Student: The target is large ribosomal subunit protein bL12 from Chloroflexota: MTKDEILTAIKNMQVLDLADLVKSLEHEFGISAAPVAAIAAAPAAAPGEPAEAAEEKTEFSITLKSFGERKIEVIKAVREVTTLGLKQAKDLVEAAPQLVKEGVPKEEAETIKQKLEAAGATVEIK

The starting minibinder is: SNYQEAIDAALIAIYKFIAKVTKDKIKKFIKEAKKKGRKELVEKAEDILEFIEDLIKFLDKTDDAKKAADLLLMGLNDFIEVLEEAQQ

Co-folded model of the target and the binder:
Amino acid sequence: MTKDEILTAIKNMQVLDLADLVKSLEHEFGISAAPVAAIAAAPAAAPGEPAEAAEEKTEFSITLKSFGERKIEVIKAVREVTTLGLKQAKDLVEAAPQLVKEGVPKEEAETIKQKLEAAGATVEIK
Amino acid sequence: SNYQEAIDAALIAIYKFIAKVTKDKIKKFIKEAKKKGRKELVEKAEDILEFIEDLIKFLDKTDDAKKAADLLLMGLNDFIEVLEEAQQ
């Protein structure tokens, strides 16, 4: 089987088969052992200013302030932390500043913030 | 290792090719959906087309094969939903 025959086969696949192909490739190669063992995730907990003893909030809101330099990665991150479809997530990101999610526990809010910031966004928790 | 880097580069090249094939399939769908007057499906497909075009630009610059696959699957799955809706 030649390379050209493989490329032609891909061109002729239905979209469902293309998705299955990508999943299969990810499974075959994407689970390779990443060198993550060196991450002794010791938080460099820089001693920030002591949090003032605020009222105990149980619900937090996450606001996307800016999508930064990597819009497509921010869109992906928004879709991972919400149930928005592509159009809604793209519109939210492009219209920043925008509310991403509300009514979440502190730990979830921090996780969402971290994920969005890792994608290049500027994020605020209230 | 250098072996994993070579695999990742090959995967990204394959993903870029699939993205370009997907772009062409979306354009063909838009043309047919316009002929049938399916305005809501055309709008959804045009949003996905824009995402796929941005993805192709990202694939030209990335060395992260896992992120590339995840983004490509997002676009493919969204288009699959549009295709399923068109059959209703």
């Amino acid at each position: 089987m030649t390379k050209d025959e493989i490329l032609t086969a891909i061109k002729n696949m239905q979209v469902l088969d293309l998705a299955d192909l990508v999943k299969s490739l990810e499974h075959e190669f994407g689970i390779s052992a990443a060198p993550v063992a060196a991450i002794a995730a010791a938080p460099a907990a820089a001693p920030g200013e002591p949090a003032e003893a605020a009222e105990e909030k149980t619900e937090f809101s996450i606001t996307l302030k800016s999508f930064g330099e990597r819009k497509i990665e921010v869109i992906k991150a928004v879709r991972e932390v919400t149930t928005l479809g592509l159009k809604q997530a793209k519109d939210l990101v492009e219209a920043a500043p925008q509310l991403v999610k509300e009514g979440v526990p502190k730990e979830e809010a921090e996780t969402i913030k971290q994920k969005l910031e890792a994608a290049g966004a500027t994020v605020e928790i209230k | 290792s250098n072996y994993q880097e070579a695999i990742d580069a090959a995967l990204i090249a394959i993903y870029k090719f699939i993205a370009k094939v997907t772009k062409d399939k979306i354009k063909k769908f838009i043309k047919e959906a316009k002929k049938k007057g399916r305005k809501e499906l055309v709008e959804k497909a045009e949003d996905i087309l824009e995402f796929i075009e941005d993805l192709i630009k990202f694939l030209d610059k990335t060395d992260d094969a896992k992120k590339a696959a995840d983004l490509l699957l997002m676009g493919l799955n969204d288009f699959i939903e549009v295709l399923e809706e068109a059959q209703q």

All structures and binding effects here are computed predictions, not laboratory measurements.

Tell me whether the binder swap Phe17Leu leaves predicted binding better or worse.

Tutor: Neither; it looks about equal. An aromatic ring in the binder's first helix gives way to a smaller, branched hydrophobic group. Neither version settles reliably on the target, so there are no contacts to compare. The starting design remains the parent sequence, the best so far and the basis for the next mutant.

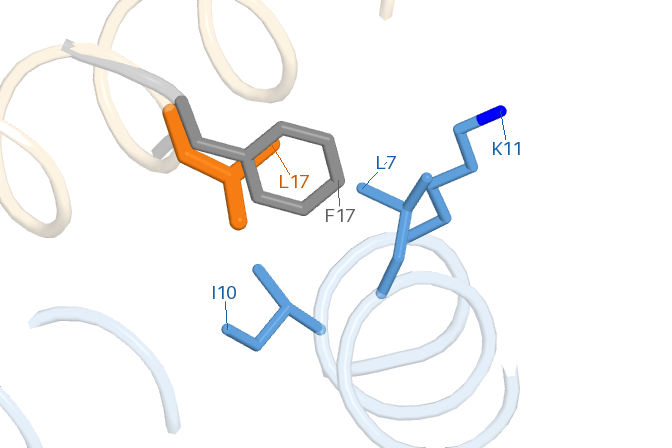
Phe17Leu with target Leu7, Ile10 and Lys11; close-ups show the old side chain in gray, the new one in orange and target residues in blue. The close-ups each come from a single predicted structure, whose polar contacts are dashed; the text counts only contacts that most of the models share.

Student: What's the verdict on Leu11Val+Phe17Met?

Tutor: Neutral, with predicted binding essentially unchanged. Both swaps keep the first helix hydrophobic. Val11 rests against the target's Phe29 and Ile31, and Met17 against its Leu7 and Ile10. These are sensible nonpolar pairings, but they bring no clear advantage, so the parent sequence stays.

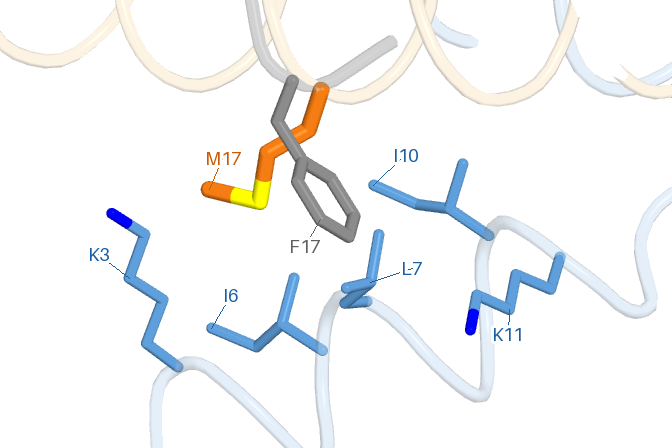
Phe17Met with target Lys3, Ile6, Leu7, Ile10 and Lys11.

Student: Is Leu72Phe expected to keep, gain or lose binding?

Tutor: It is likely to stay about level. The swap puts a bulkier, flat side chain in the binder's third helix, but how the binder docks remains uncertain.

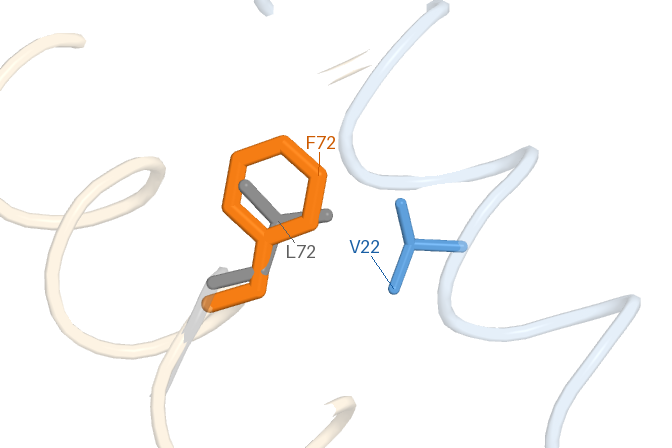
Leu72Phe with target Val22.

Student: Does Ile18Gln+Phe79Ile do better or worse than the parent sequence?

Tutor: Worse, in the prediction. The first helix trades a hydrophobic side chain for a polar amide, and the third loses a ring. Less nonpolar surface could be the cause, but there are no dependable contacts to check.

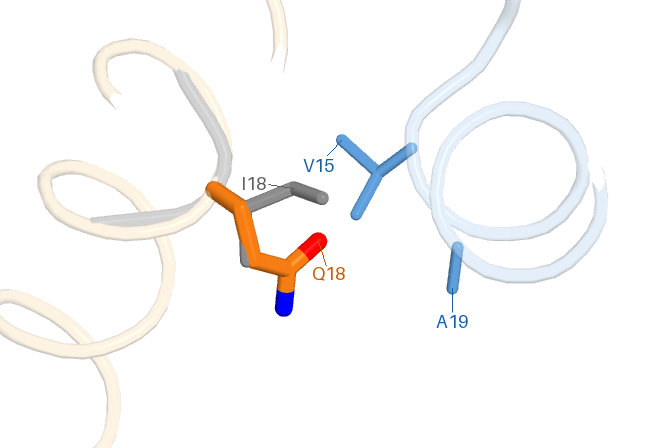
Ile18Gln with target Val15 and Ala19, the old binder laid onto the new pose.

Student: What's the verdict on Gln4Glu?

Tutor: Neutral; computed binding hardly moves. This adds a negative charge near the start of the first helix with little change in shape, and the binder's placement is still unresolved.

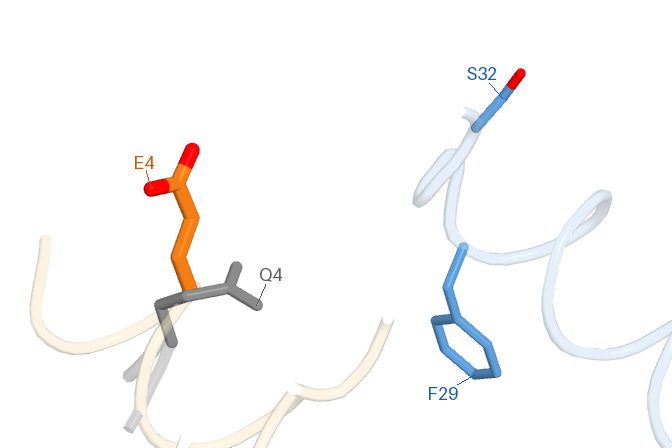
Gln4Glu with target Phe29 and Ser32.

Student: Should I expect Tyr15Asn+Val21Tyr to keep, gain or lose binding?

Tutor: It is predicted to lose binding. The first helix gives up a large ring at 15 and acquires one at 21. Asparagine is also a poor helix former, but without a credible docked structure I can't blame either swap.

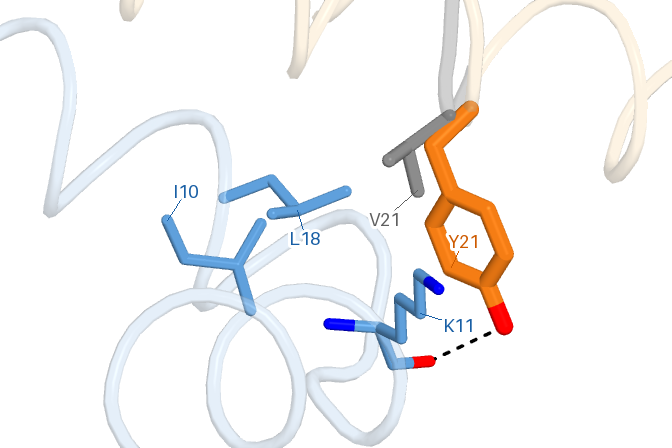
Val21Tyr with target Ile10, Lys11 and Leu18.

Student: Tell me whether Leu76Ile+Asp78Tyr comes out better or worse.

Tutor: Neither; modelled binding is about equal. Both swaps are in the third helix, where Ile76 meets the target's Leu18 and Ala19, and Tyr78 leans on its Leu86. Those contacts suit hydrophobic side chains, yet give no clear gain, and neither swap is kept.

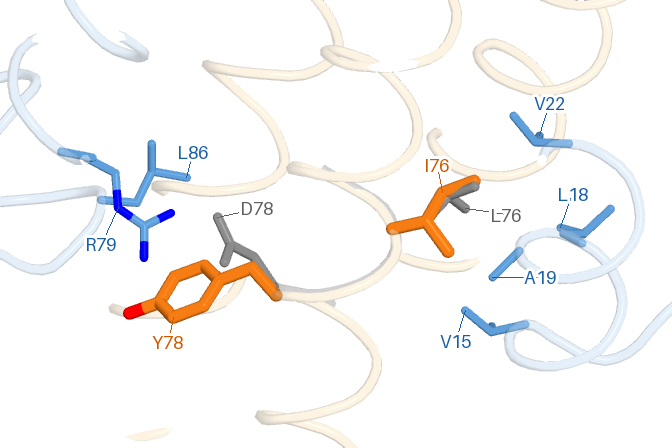
Leu76Ile+Asp78Tyr with target Val15, Leu18, Ala19, Val22, Arg79 and Leu86.

Student: And the verdict on Ile80Val?

Tutor: Neutral, by the prediction. Valine trims one carbon from a third-helix side chain while keeping its branching. Neither version has a well-defined position on the target.

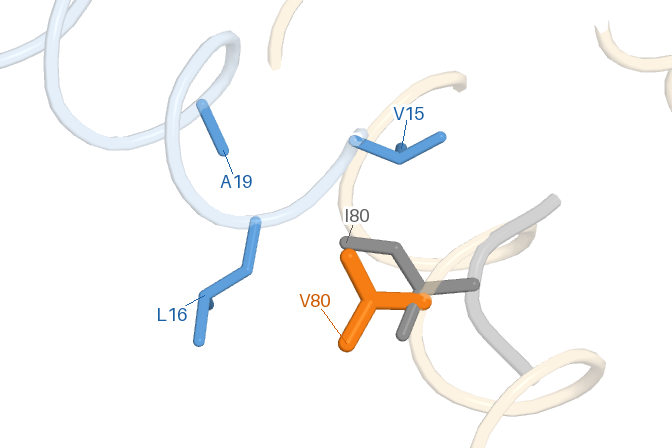
Ile80Val with target Val15, Leu16 and Ala19.

Student: Is Phe51Tyr expected to keep, gain or lose binding?

Tutor: It is likely to stay much the same. A ring in the binder's second helix gains a hydroxyl, but the docking is too uncertain to identify any hydrogen-bond partner.

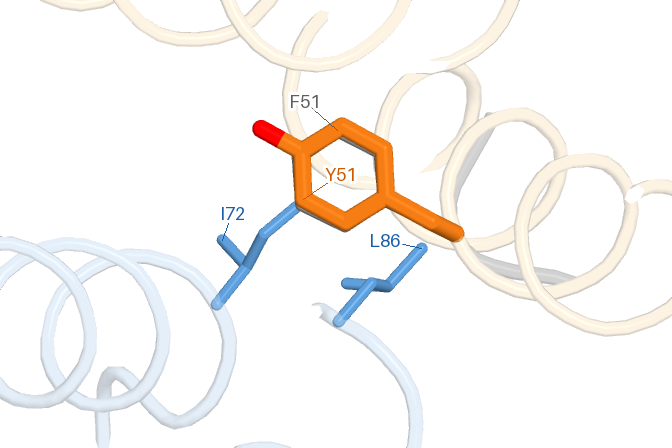
Phe51Tyr with target Ile72 and Leu86.

Student: Is Lys25Val+Leu55Ala better or worse than the parent sequence?

Tutor: Worse, as modelled. The first helix loses a long, positively charged side chain, and the second loses hydrophobic bulk. Either could matter, and no reliable contacts tell them apart.

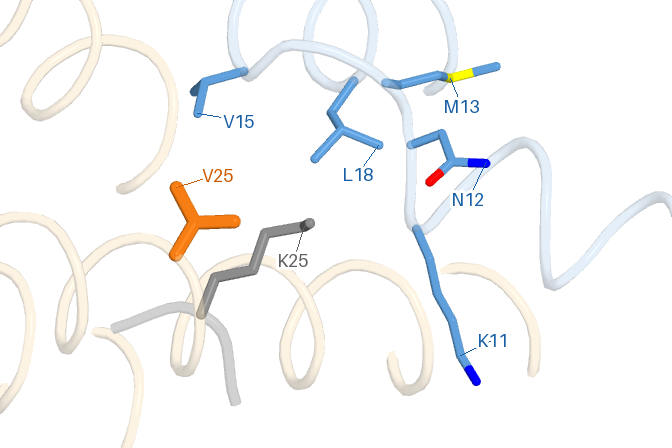
Lys25Val with target Lys11, Asn12, Met13, Val15 and Leu18.

Student: What's the verdict on Glu5Lys+Leu83Gln?

Tutor: Neutral, with no real change in predicted binding. Lys5 reverses a charge in the first helix but finds no lasting partner on the target. Gln83, in the third helix, touches the target's Val15, whose side chain offers an amide no hydrogen bond. The parent sequence stands.

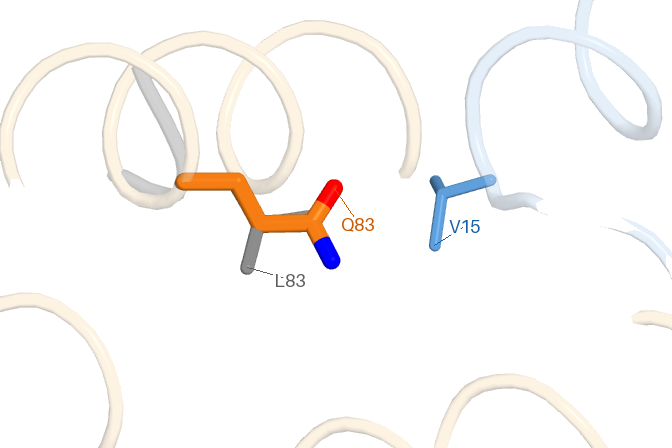
Leu83Gln with target Val15.

Student: Would Gln4Met+Leu73Met keep, gain or lose binding?

Tutor: It is expected to hold roughly level. Flexible, nonpolar methionines enter the first and third helices, and the binder still finds no definite resting place.

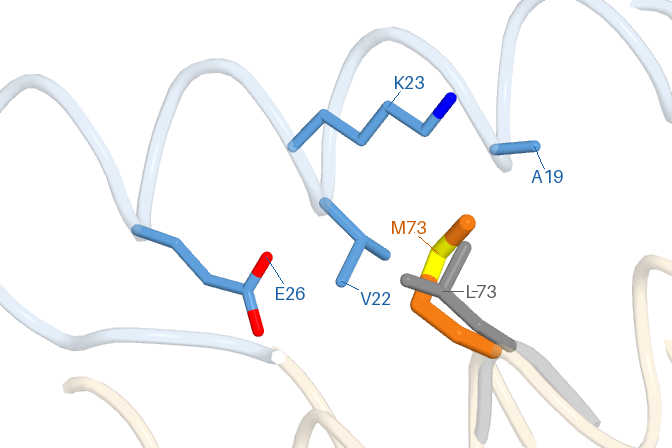
Leu73Met with target Ala19, Val22, Lys23 and Glu26.

Student: Tell me whether Tyr15Ala+Glu43Lys is better or worse.

Tutor: Worse, in the prediction. It removes a first-helix ring and reverses a second-helix charge, with no trustworthy contacts to explain the drop. Both mutants lacking Tyr15 fare worse, which hints that the ring is useful, though each carries another swap.

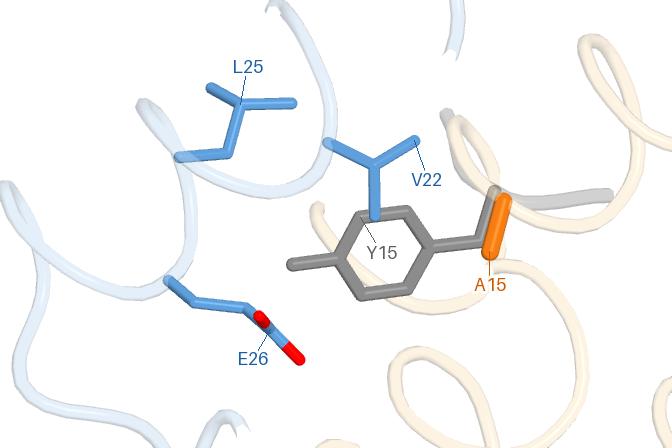
Tyr15Ala with target Val22, Leu25 and Glu26.

Student: What's the verdict on Leu11Asn+Ile18Gln?

Tutor: Unfavourable, with weaker predicted binding. Two hydrophobic first-helix residues become polar, and the docking stays uncertain. Ile18Gln appears in two weaker mutants, suggesting that this helix needs its nonpolar surface, but that swap is not seen alone.

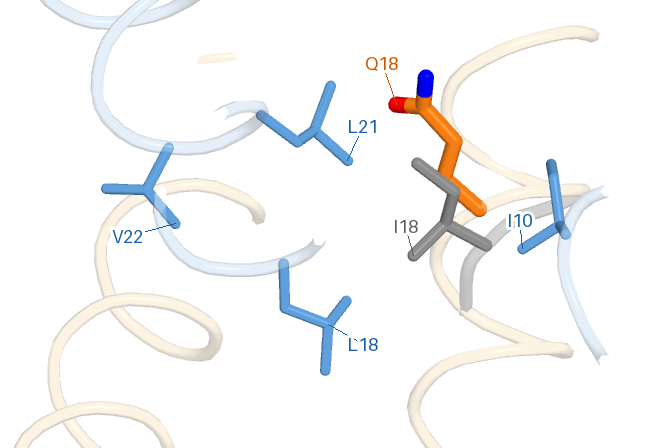
Ile18Gln with target Ile10, Leu18, Leu21 and Val22.

Student: Is Phe58Tyr+Lys66Arg expected to keep, gain or lose binding?

Tutor: It is predicted to gain a great deal. Where the parent sequence has no settled placement, this mutant makes defined contacts. Tyr58, in the second helix, lies against the target's Ile72 and Glu73 and hydrogen bonds to Glu73. Arg66, in the third helix, rests on the target's Ile31.

Tyrosine suits such a mixed site, with a ring for the nonpolar neighbour and a hydroxyl for the acidic one. That may help fix the binder's orientation, though the two swaps share the credit. Both go into the new parent sequence.

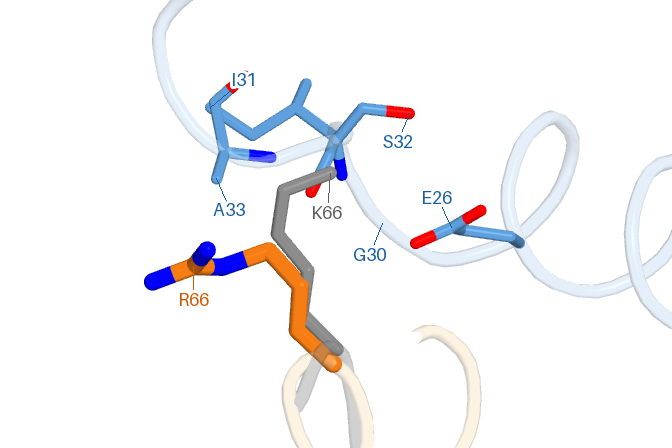
Lys66Arg with target Glu26, Gly30, Ile31, Ser32 and Ala33.

Student: Does Phe17Tyr+Asp47Val do better or worse than that?

Tutor: Better, as modelled. In the first helix, Phe17 touches the target's Leu7, Ile10 and Lys11. Tyr17 gives up Lys11, keeps the other two and adds a hydrogen bond to the backbone of Leu7. In the second helix, Asp47 touches only the target's Lys87, while Val47 also reaches its Leu86, a natural partner for a nonpolar side chain. Either change could account for the gain, and both are carried forward.

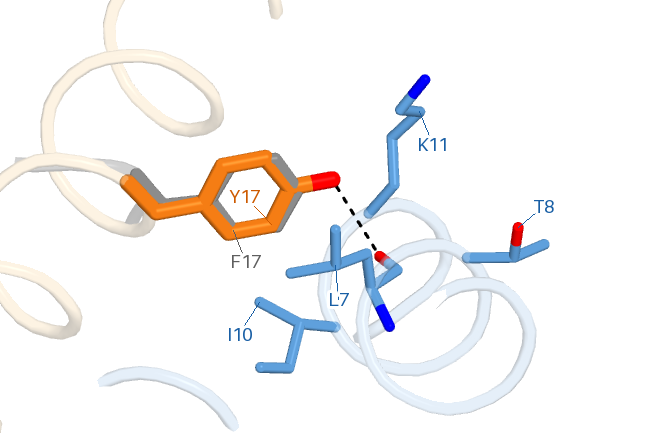
Phe17Tyr with target Leu7, Thr8, Ile10 and Lys11.

Student: What's the verdict on Lys67Met?

Tutor: Favourable: predicted binding improves. Lys67, in the third helix, forms a salt bridge with the target's Glu73. Met67 gives that up and instead nestles against the target's Glu73 and Lys76. Charged residues have nonpolar stems, and methionine may cover them without the cost of stripping water from a charge of its own. It also removes a positive charge near Lys76. Met67 joins the parent sequence.

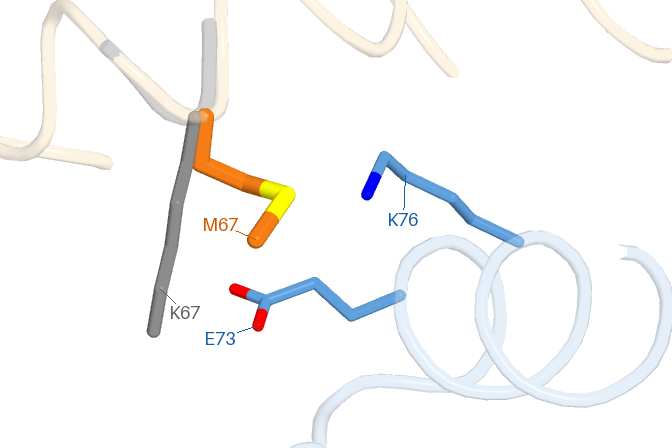
Lys67Met with target Glu73 and Lys76.

Student: Is Val47Asp+Tyr58Phe likely to keep, gain or lose binding?

Tutor: It is predicted to lose heavily. Both second-helix positions return to their starting residues. Asp47 still touches the target's Lys87 but loses Leu86. Phe58 still lies against the target's Ile72 and Glu73 but cannot make the hydrogen bond. Since the ring's contacts survive, the missing hydroxyl is a plausible cause, though the swap at 47 may contribute too. The parent sequence keeps Val47 and Tyr58.

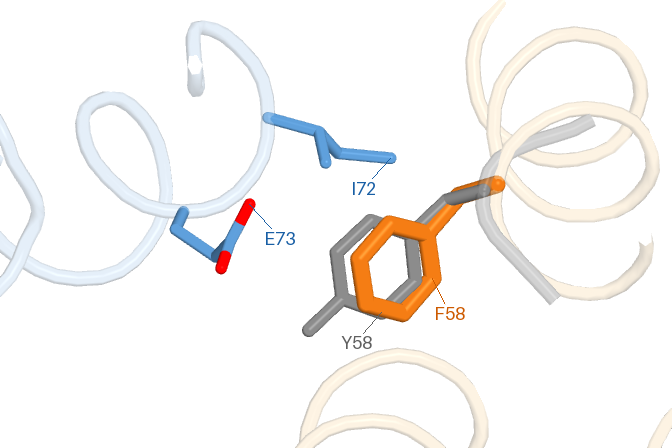
Tyr58Phe with target Ile72 and Glu73.

Student: Tell me whether Tyr58Leu alone is better or worse.

Tutor: Far worse, in the prediction. Leu58 still reaches the target's Ile72 but loses both the contact and the hydrogen bond with Glu73. The surroundings shift as well: the binder's Met67 leaves target Lys76, its Asp54 comes against target Ile72, and its Glu50 approaches the like-charged target Glu94.

This single swap shows that position 58 matters in its own right. Leucine and phenylalanine both lack the hydroxyl, so the hydrogen bond is the likeliest common explanation, although leucine also lacks the ring. Tyr58 stays.

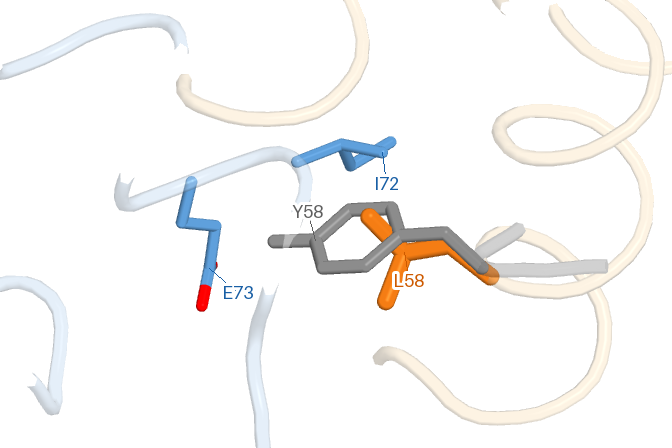
Tyr58Leu with target Ile72 and Glu73.

Student: Which design comes out best overall?

Tutor: The one carrying Phe17Tyr+Asp47Val+Phe58Tyr+Lys66Arg+Lys67Met. It is predicted to bind far better than the starting design, with a confidently modelled interface. Its sequence is: SNYQEAIDAALIAIYKYIAKVTKDKIKKFIKEAKKKGRKELVEKAEVILEFIEDLIKYLDKTDDARMAADLLLMGLNDFIEVLEEAQQ

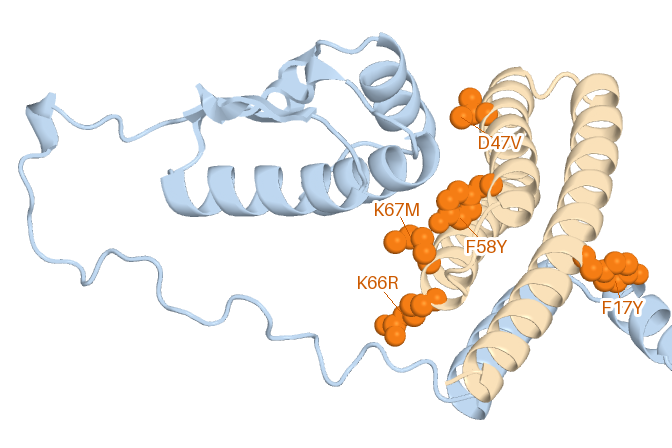
The whole final complex, with the target in pale blue, the binder in pale orange and side chains that differ from the start as orange spheres.

Student: What does this target want from a binder?

Tutor: The predictions favor a broad hydrophobic surface with well-placed hydrogen bonds, spanning two regions of the target.

In the N-terminal region, the binder's Ile7, Leu11, Tyr15 and Ile18 cover a patch formed by target Leu18, Leu21, Val22, Leu25 and Phe29. The binder's Leu72, Leu73, Leu76, Phe79, Ile80 and Leu83 extend that cover over target Val15, Leu16, Leu18, Ala19 and Val22. Nonpolar side chains fit these positions. The binder's Tyr17 and Lys25 add hydrogen bonds to the target backbone, and its Arg66 rests on target Ile31.

In the C-terminal region, the clearest preference is for tyrosine at binder position 58, against target Ile72 and hydrogen bonded to Glu73. Methionine is favored over lysine at 67. The binder's Val47, Phe51, Leu55 and Leu71 supply nonpolar contact around target Ile72 and Leu86. Its acidic Glu50, Asp54 and Asp78 pair with target Lys90, Lys71 and Arg79 respectively, although no swap isolates their value.

Above all, the predictions argue against replacing Tyr58 with a purely hydrophobic residue. More tentatively, since the evidence comes from paired swaps, they discourage shrinking Tyr15, making Ile18 polar or removing Lys25. They also warn against keeping a charge merely because it forms a salt bridge, since at position 67 a neutral side chain that fits the surface is predicted to bind better.